The chemical problem here is to cover a largely nonpolar surface, rich in small side chains, while accommodating the charged groups around it. The target is deoxyxylulose-5-phosphate synthase from Actinomycetes (possibly just one domain), and the binder is a 66-residue helical minibinder. All structures and binding outcomes below are computed, not measured.

Target: MPHRFAHVCLDCRISLKLARYDERGGERGHRCPRCREALVCAGDAFAAPPRRDVDAWRVVGALLAAGVDFRQACCGCGPGYRPRTLREVRERTERARRTGEPLGRALRTPQAARVPMAKVA

Starting binder: SPEEEEKYIKALIIMMDIIFDKAGNGSEAFRIMQRLYEYLREKGEIPQLISMSKEEIRELVENFLQ

Modelled complex:
Amino acid sequence: MPHRFAHVCLDCRISLKLARYDERGGERGHRCPRCREALVCAGDAFAAPPRRDVDAWRVVGALLAAGVDFRQACCGCGPGYRPRTLREVRERTERARRTGEPLGRALRTPQAARVPMAKVA
Amino acid sequence: SPEEEEKYIKALIIMMDIIFDKAGNGSEAFRIMQRLYEYLREKGEIPQLISMSKEEIRELVENFLQ
């Protein structure tokens, strides 16, 4: 069935869910409706940072430019989150080492559901 | 290894921060970053990013943009 993927504009810091492939399986190009720059496909498990969070969007841009996208993990249990700061990268890496979780999955997992787990930290 | 992946991602973020300081907007920064990344990949220099300091990354970016 047709899948919609997040496509981002790094100028406008917005995300749109759009078809990645046309009916023949070719990859579709999309343009930002605000600035008309070409959109970048971020993946089907991407969670956009707030528009005002320029630092987080810089992290998103760096990862996407290096070919690191926000697709589902191999088991489908990993959401498309990516760390937004170097501090967050460090925290996720240490957690992965401690728990034995694969690092790629740790970097893609969003912050746990808030209140009960946040208060434990 | 998890430590190497962390260092790699940190280097990419540092590189993007430096590029943003020189670019006029996010789309330009993205295109520069993408071109630089592909350049390094073609030369087999991506693994070296893990061991580079911020100043070395800055010099790399500045030389690429000249």

Initially, binder helix 1 runs from target L103 across A62 to R58, while helix 2 covers target A65 and reaches its loop residues L10, D11 and E37. Each round modifies the reference, meaning the best design so far, and is compared with it. Substitutions always refer to the binder.

## Round 1: positions 5, 20, 25 and 33

If the binder receives E5→L/F20→N/N25→S/M33→I, it is predicted to bind far less strongly. The original residues touch target L103, R58, D11 and A62/A65, respectively. The variant cannot be placed reliably, and no single substitution can be blamed.

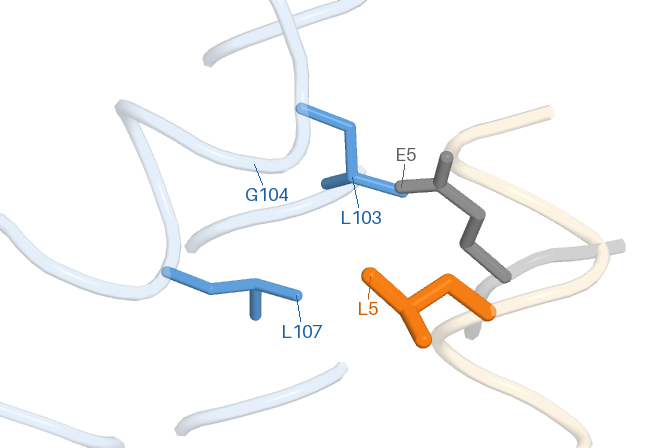
E5→L overlaid on the reference pose near target L103, G104 and L107, with the old side chain gray, the new orange and the target blue. In every panel, a dashed line is a polar contact in that particular model; the text follows the consensus of the predictions, so the two can differ.

## Round 2: positions 16, 20 and 25

Against the reference, M16→Y/F20→W/N25→G raises predicted affinity. Binder Y16 keeps the contact with target G61 and A62, W20 stays against target R58, and G25 only grazes target D11. Broad rings plausibly cover small residues and an arginine well, though this round cannot apportion credit. All three substitutions carry forward.

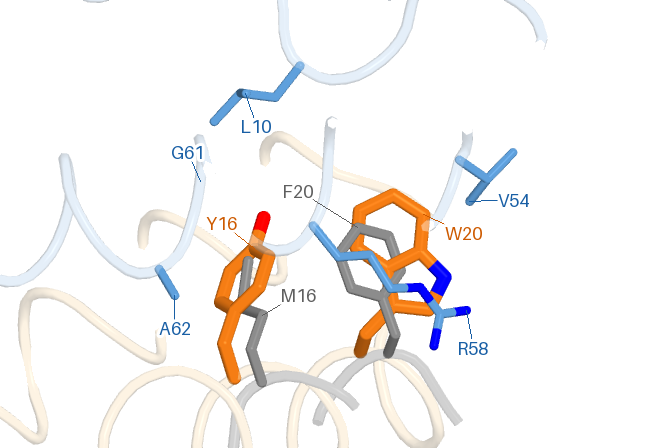
M16→Y/F20→W with target V54, R58, G61 and A62.

## Round 3: position 31

The R31→Y variant is modelled as binding less tightly than the reference. On helix 2, arginine forms a salt bridge with target E37, whereas tyrosine finds no lasting partner. Losing the charge pair is the likely cost.

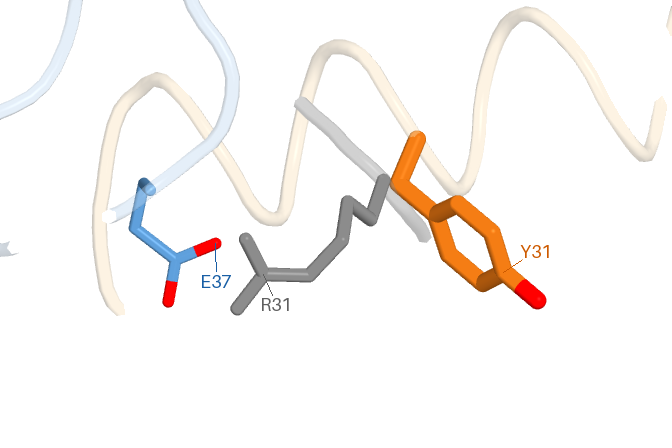
R31→Y with target E37.

## Round 4: position 17

The D17→W change hurts predicted binding. Tryptophan rests against target A62, L86 and V89, and binder E6 picks up target L103, but the aspartate's salt bridge to target R58 disappears. Extra nonpolar contact apparently fails to repay that loss.

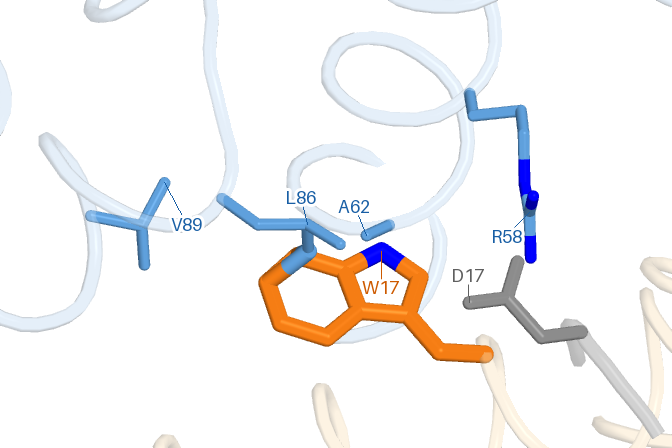
D17→W with target R58, A62, L86 and V89.

## Round 5: position 30

I'd call F30→V a heavy loser for predicted binding. Phenylalanine reaches from helix 2 into a hydrophobic patch of target L10, V40, L64 and A65. The variant has no dependable pose, perhaps because valine is too short and its branching suits helices poorly.

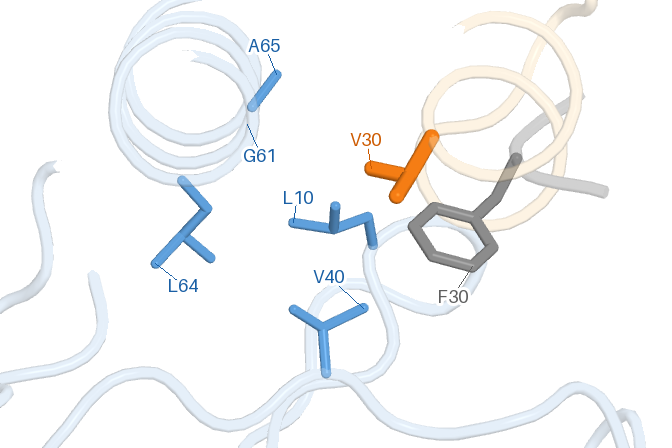
F30→V with target L10, V40, L64 and A65.

## Round 6: positions 10, 17, 21 and 30

With K10→R/D17→P/D21→N/F30→W, the binder is expected to bind less strongly. Binder D17 and D21 both give up salt bridges to target R58, which the new R10 only brushes. In a different pose, binder P17 meets target V40, N21 meets target A38, and W30 moves to target A66 and G67, hydrogen bonding to the former's backbone. Lost charge pairs and a proline within helix 1 are both plausible causes.

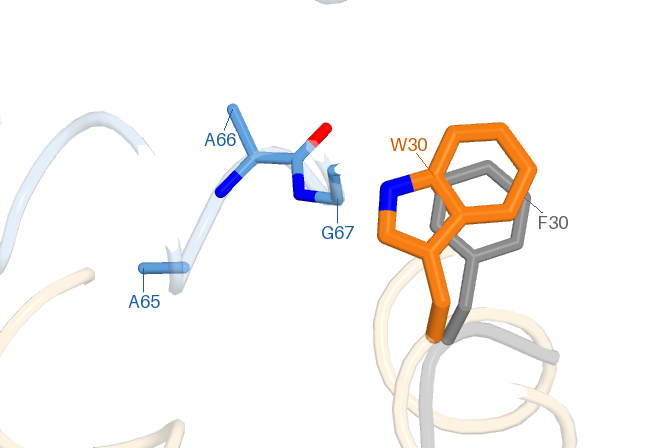
F30→W near target A65, A66 and G67, with the old binder overlaid on the new pose.

## Round 7: position 30

Taking the reference as baseline, F30→M raises computed affinity. Methionine retains target L10, L64 and A65 but drops V40, so contacts alone don't explain the gain. A flexible chain may fit this patch more comfortably than a rigid ring. M30 joins the reference.

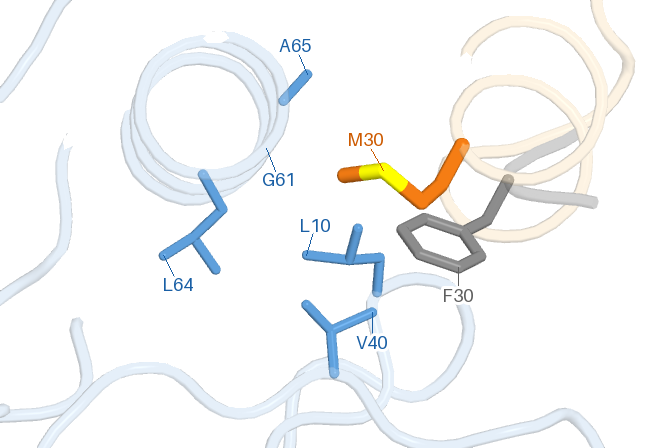
F30→M with target L10, V40, L64 and A65.

## Round 8: positions 10, 16, 26 and 27

The K10→I/Y16→V/G26→M/S27→K variant is predicted to bind far less tightly, and has no convincing pose. In the reference, binder K10 touches target T93, Y16 covers target G61, A62 and A65, and G26 and S27 hydrogen bond to target D11. Larger residues at the start of helix 2 could obstruct that close approach, though losing the tyrosine may also matter.

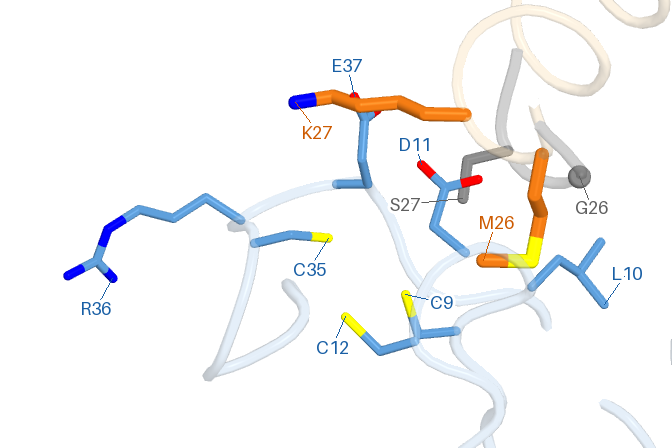
G26→M/S27→K overlaid on the reference pose near target L10, D11 and E37.

## Round 9: positions 9, 28 and 31

The I9→T/E28→W/R31→M change badly hurts modelled binding, leaving the placement uncertain. It puts a polar group where isoleucine meets target V68 and L103, and removes the charge paired with target E37, echoing round 3. Binder E28 only skims target D11, but a bulky replacement need not be harmless.

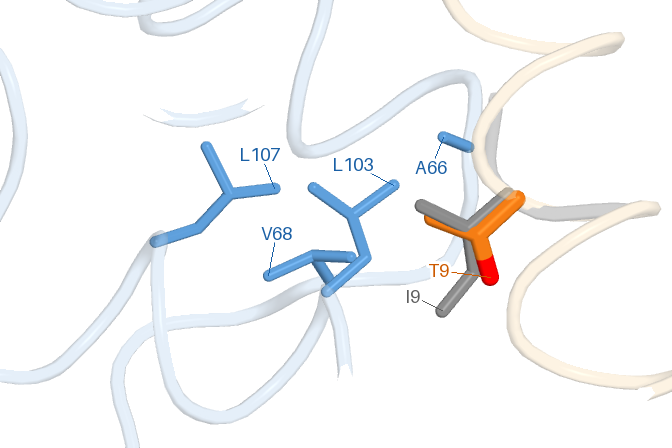
I9→T overlaid on the reference pose near target V68, L103 and L107.

## Round 10: positions 9, 10 and 16

I'd rate I9→L/K10→E/Y16→M a large loss for predicted binding. Binder position 9 trades packing against target V68 and L103 for glancing contact with target L63 and L107, while position 16 exchanges target A65 for R58. Binder E10 gains a salt bridge to target R90, which apparently cannot offset the altered packing.

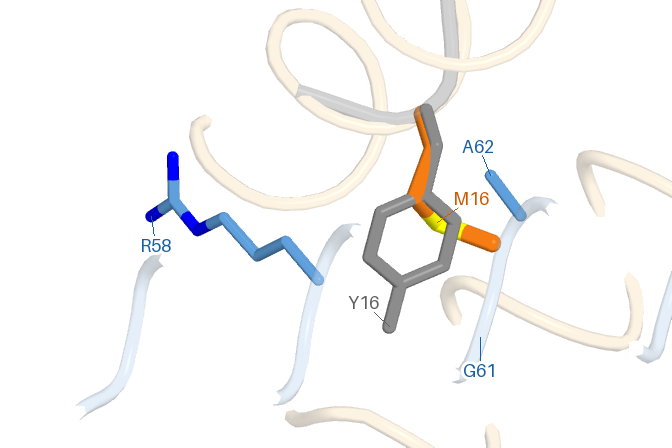
Y16→M near target R58, G61 and A62, with the old binder overlaid on the new pose.

## Round 11: position 30

If the binder takes M30→W, it is predicted to bind much less strongly. No reliable pose replaces methionine's fit against target L10, L64 and A65. Together with valine and phenylalanine, this suggests a patch that requires reach but has limited room.

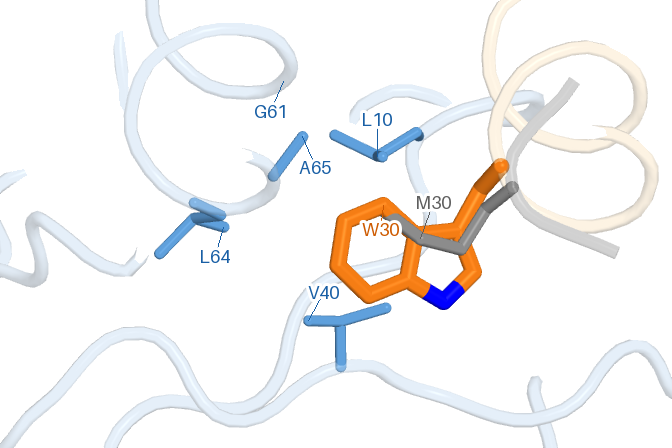
M30→W with target L10, V40, L64 and A65.

## Round 12: position 16

Relative to the reference, Y16→M lowers predicted affinity. Methionine keeps target G61 and A62 but swaps A65 for R58. The pose shifts: binder W20, M30 and Q34 gain target W57, V40 and A65, respectively, while binder I9 loses target V68. This isolates a benefit of tyrosine, probably from its flat ring lying over small residues.

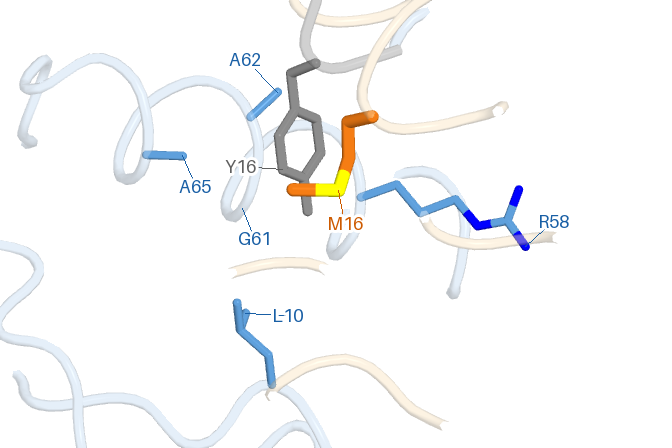
Y16→M with target R58, G61, A62 and A65.

## Round 13: positions 6, 17, 20 and 21

The E6→K/D17→T/W20→F/D21→T variant is computed to bind far less tightly, with no trustworthy placement. Both salt bridges to target R58 are removed and the ring beside it shrinks, a likely source of trouble. Binder E6's contact with target L103 is also at stake.

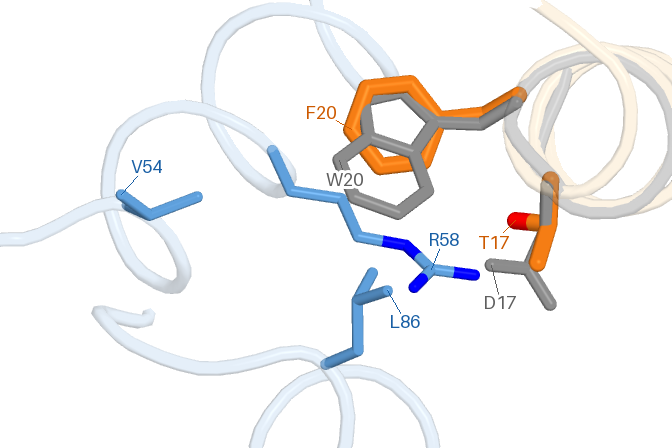
D17→T/W20→F overlaid on the reference pose near target V54, R58 and L86.

## Round 14: position 37

The Y37→M change is about neutral for predicted binding. Although this helix 2 tyrosine touches target A66 in the starting design, neither side chain holds a contact now, which may explain the indifference. The reference keeps Y37.

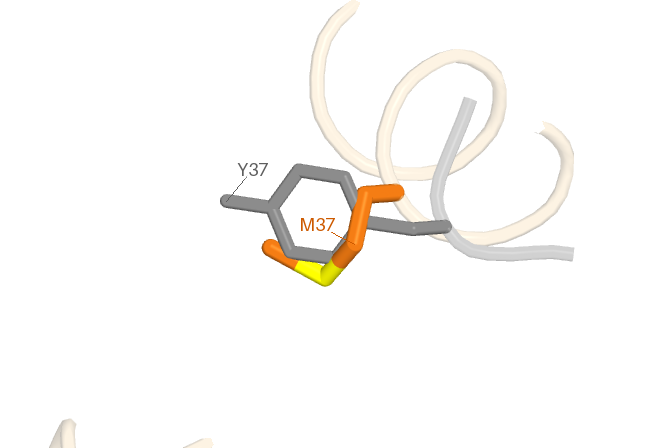
Y37→M, with no target residue close enough to draw.

## Round 15: positions 26, 27 and 28

I'd call G26→L/S27→R/E28→H a major loser for modelled binding. All three original residues lie by target D11, the first two hydrogen bonding to it, and the variant has no settled pose. As in round 8, crowding may outweigh any attraction between a new positive charge and the target's acids.

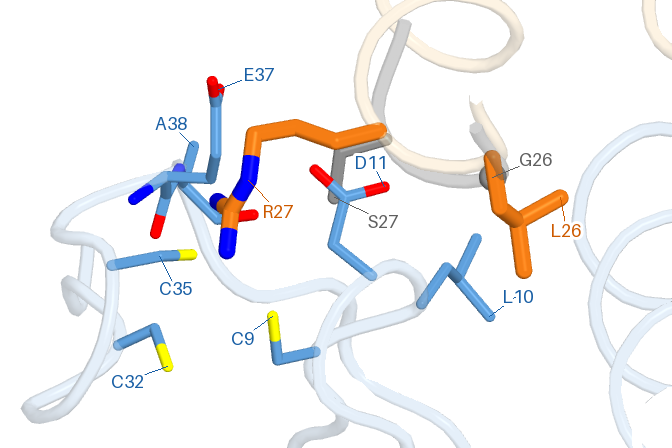
G26→L/S27→R overlaid on the reference pose near target L10, D11 and E37.

## Round 16: positions 13, 21 and 27

Given I13→F/D21→Y/S27→H, the binder is expected to bind far less strongly. Rings replace an isoleucine against target A62 and A66, an aspartate paired with target R58, and a serine bonded to target D11. Without a credible pose, any of them could be responsible.

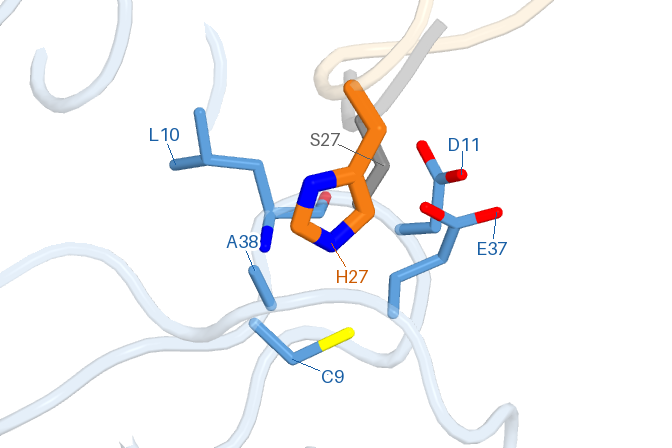
S27→H with target L10, D11, E37 and A38.

## Round 17: positions 6, 22, 33 and 65

Against the reference, E6→R/K22→R/M33→N/L65→M raises predicted affinity. Binder R6 keeps target L103 and adds T93, A96 and R97, while binder E5 gains target P102. Binder N33 retains only a light touch on target A65, and binder positions 22 and 65 remain without stable contacts. Binder K10 loses target T93, and S27 loses a hydrogen bond to target D11, though backbone bonding persists. Arginine's reach is a plausible explanation, but it is never tested alone. All four substitutions are kept.

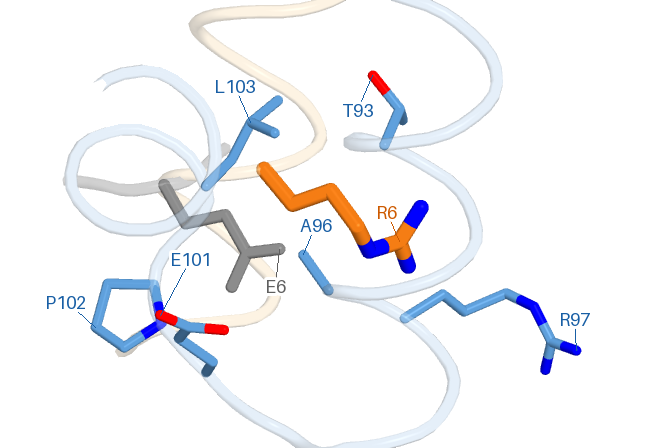
E6→R with target T93, A96, R97 and L103.

## What this target wants

The best design combines rounds 2, 7 and 17. It has a confidently modelled interface and ranks far above the start in predicted binding.

Final binder: SPEEERKYIKALIIMYDIIWDRAGGGSEAMRINQRLYEYLREKGEIPQLISMSKEEIRELVENFMQ

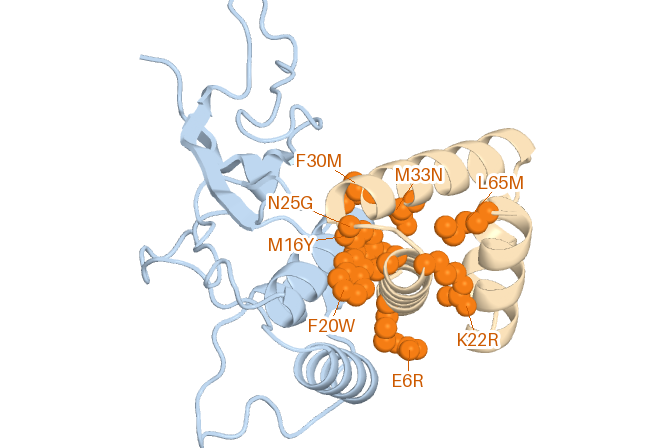
The final complex, with the target pale blue, the binder pale orange and side chains that differ from the start as orange spheres.

On binder helix 1, the predictions favor tyrosine at 16 over the target's small G61, A62 and A65, and an acid at 17 paired with target R58. Support is less direct for binder W20 and D21 around that same arginine, isoleucines at 9 and 13 on the nonpolar surface, and a long arginine at 6, since these change only in groups.

On helix 2, they favor flexible, hydrophobic methionine at 30, a positive charge at 31 facing target E37, and probably small residues at 26 and 27 that let the backbone approach target D11.

They argue against trading the salt bridges at 17 and 31 for aromatic bulk, crowding the start of helix 2, or making binder position 30 as short as valine or as large as tryptophan.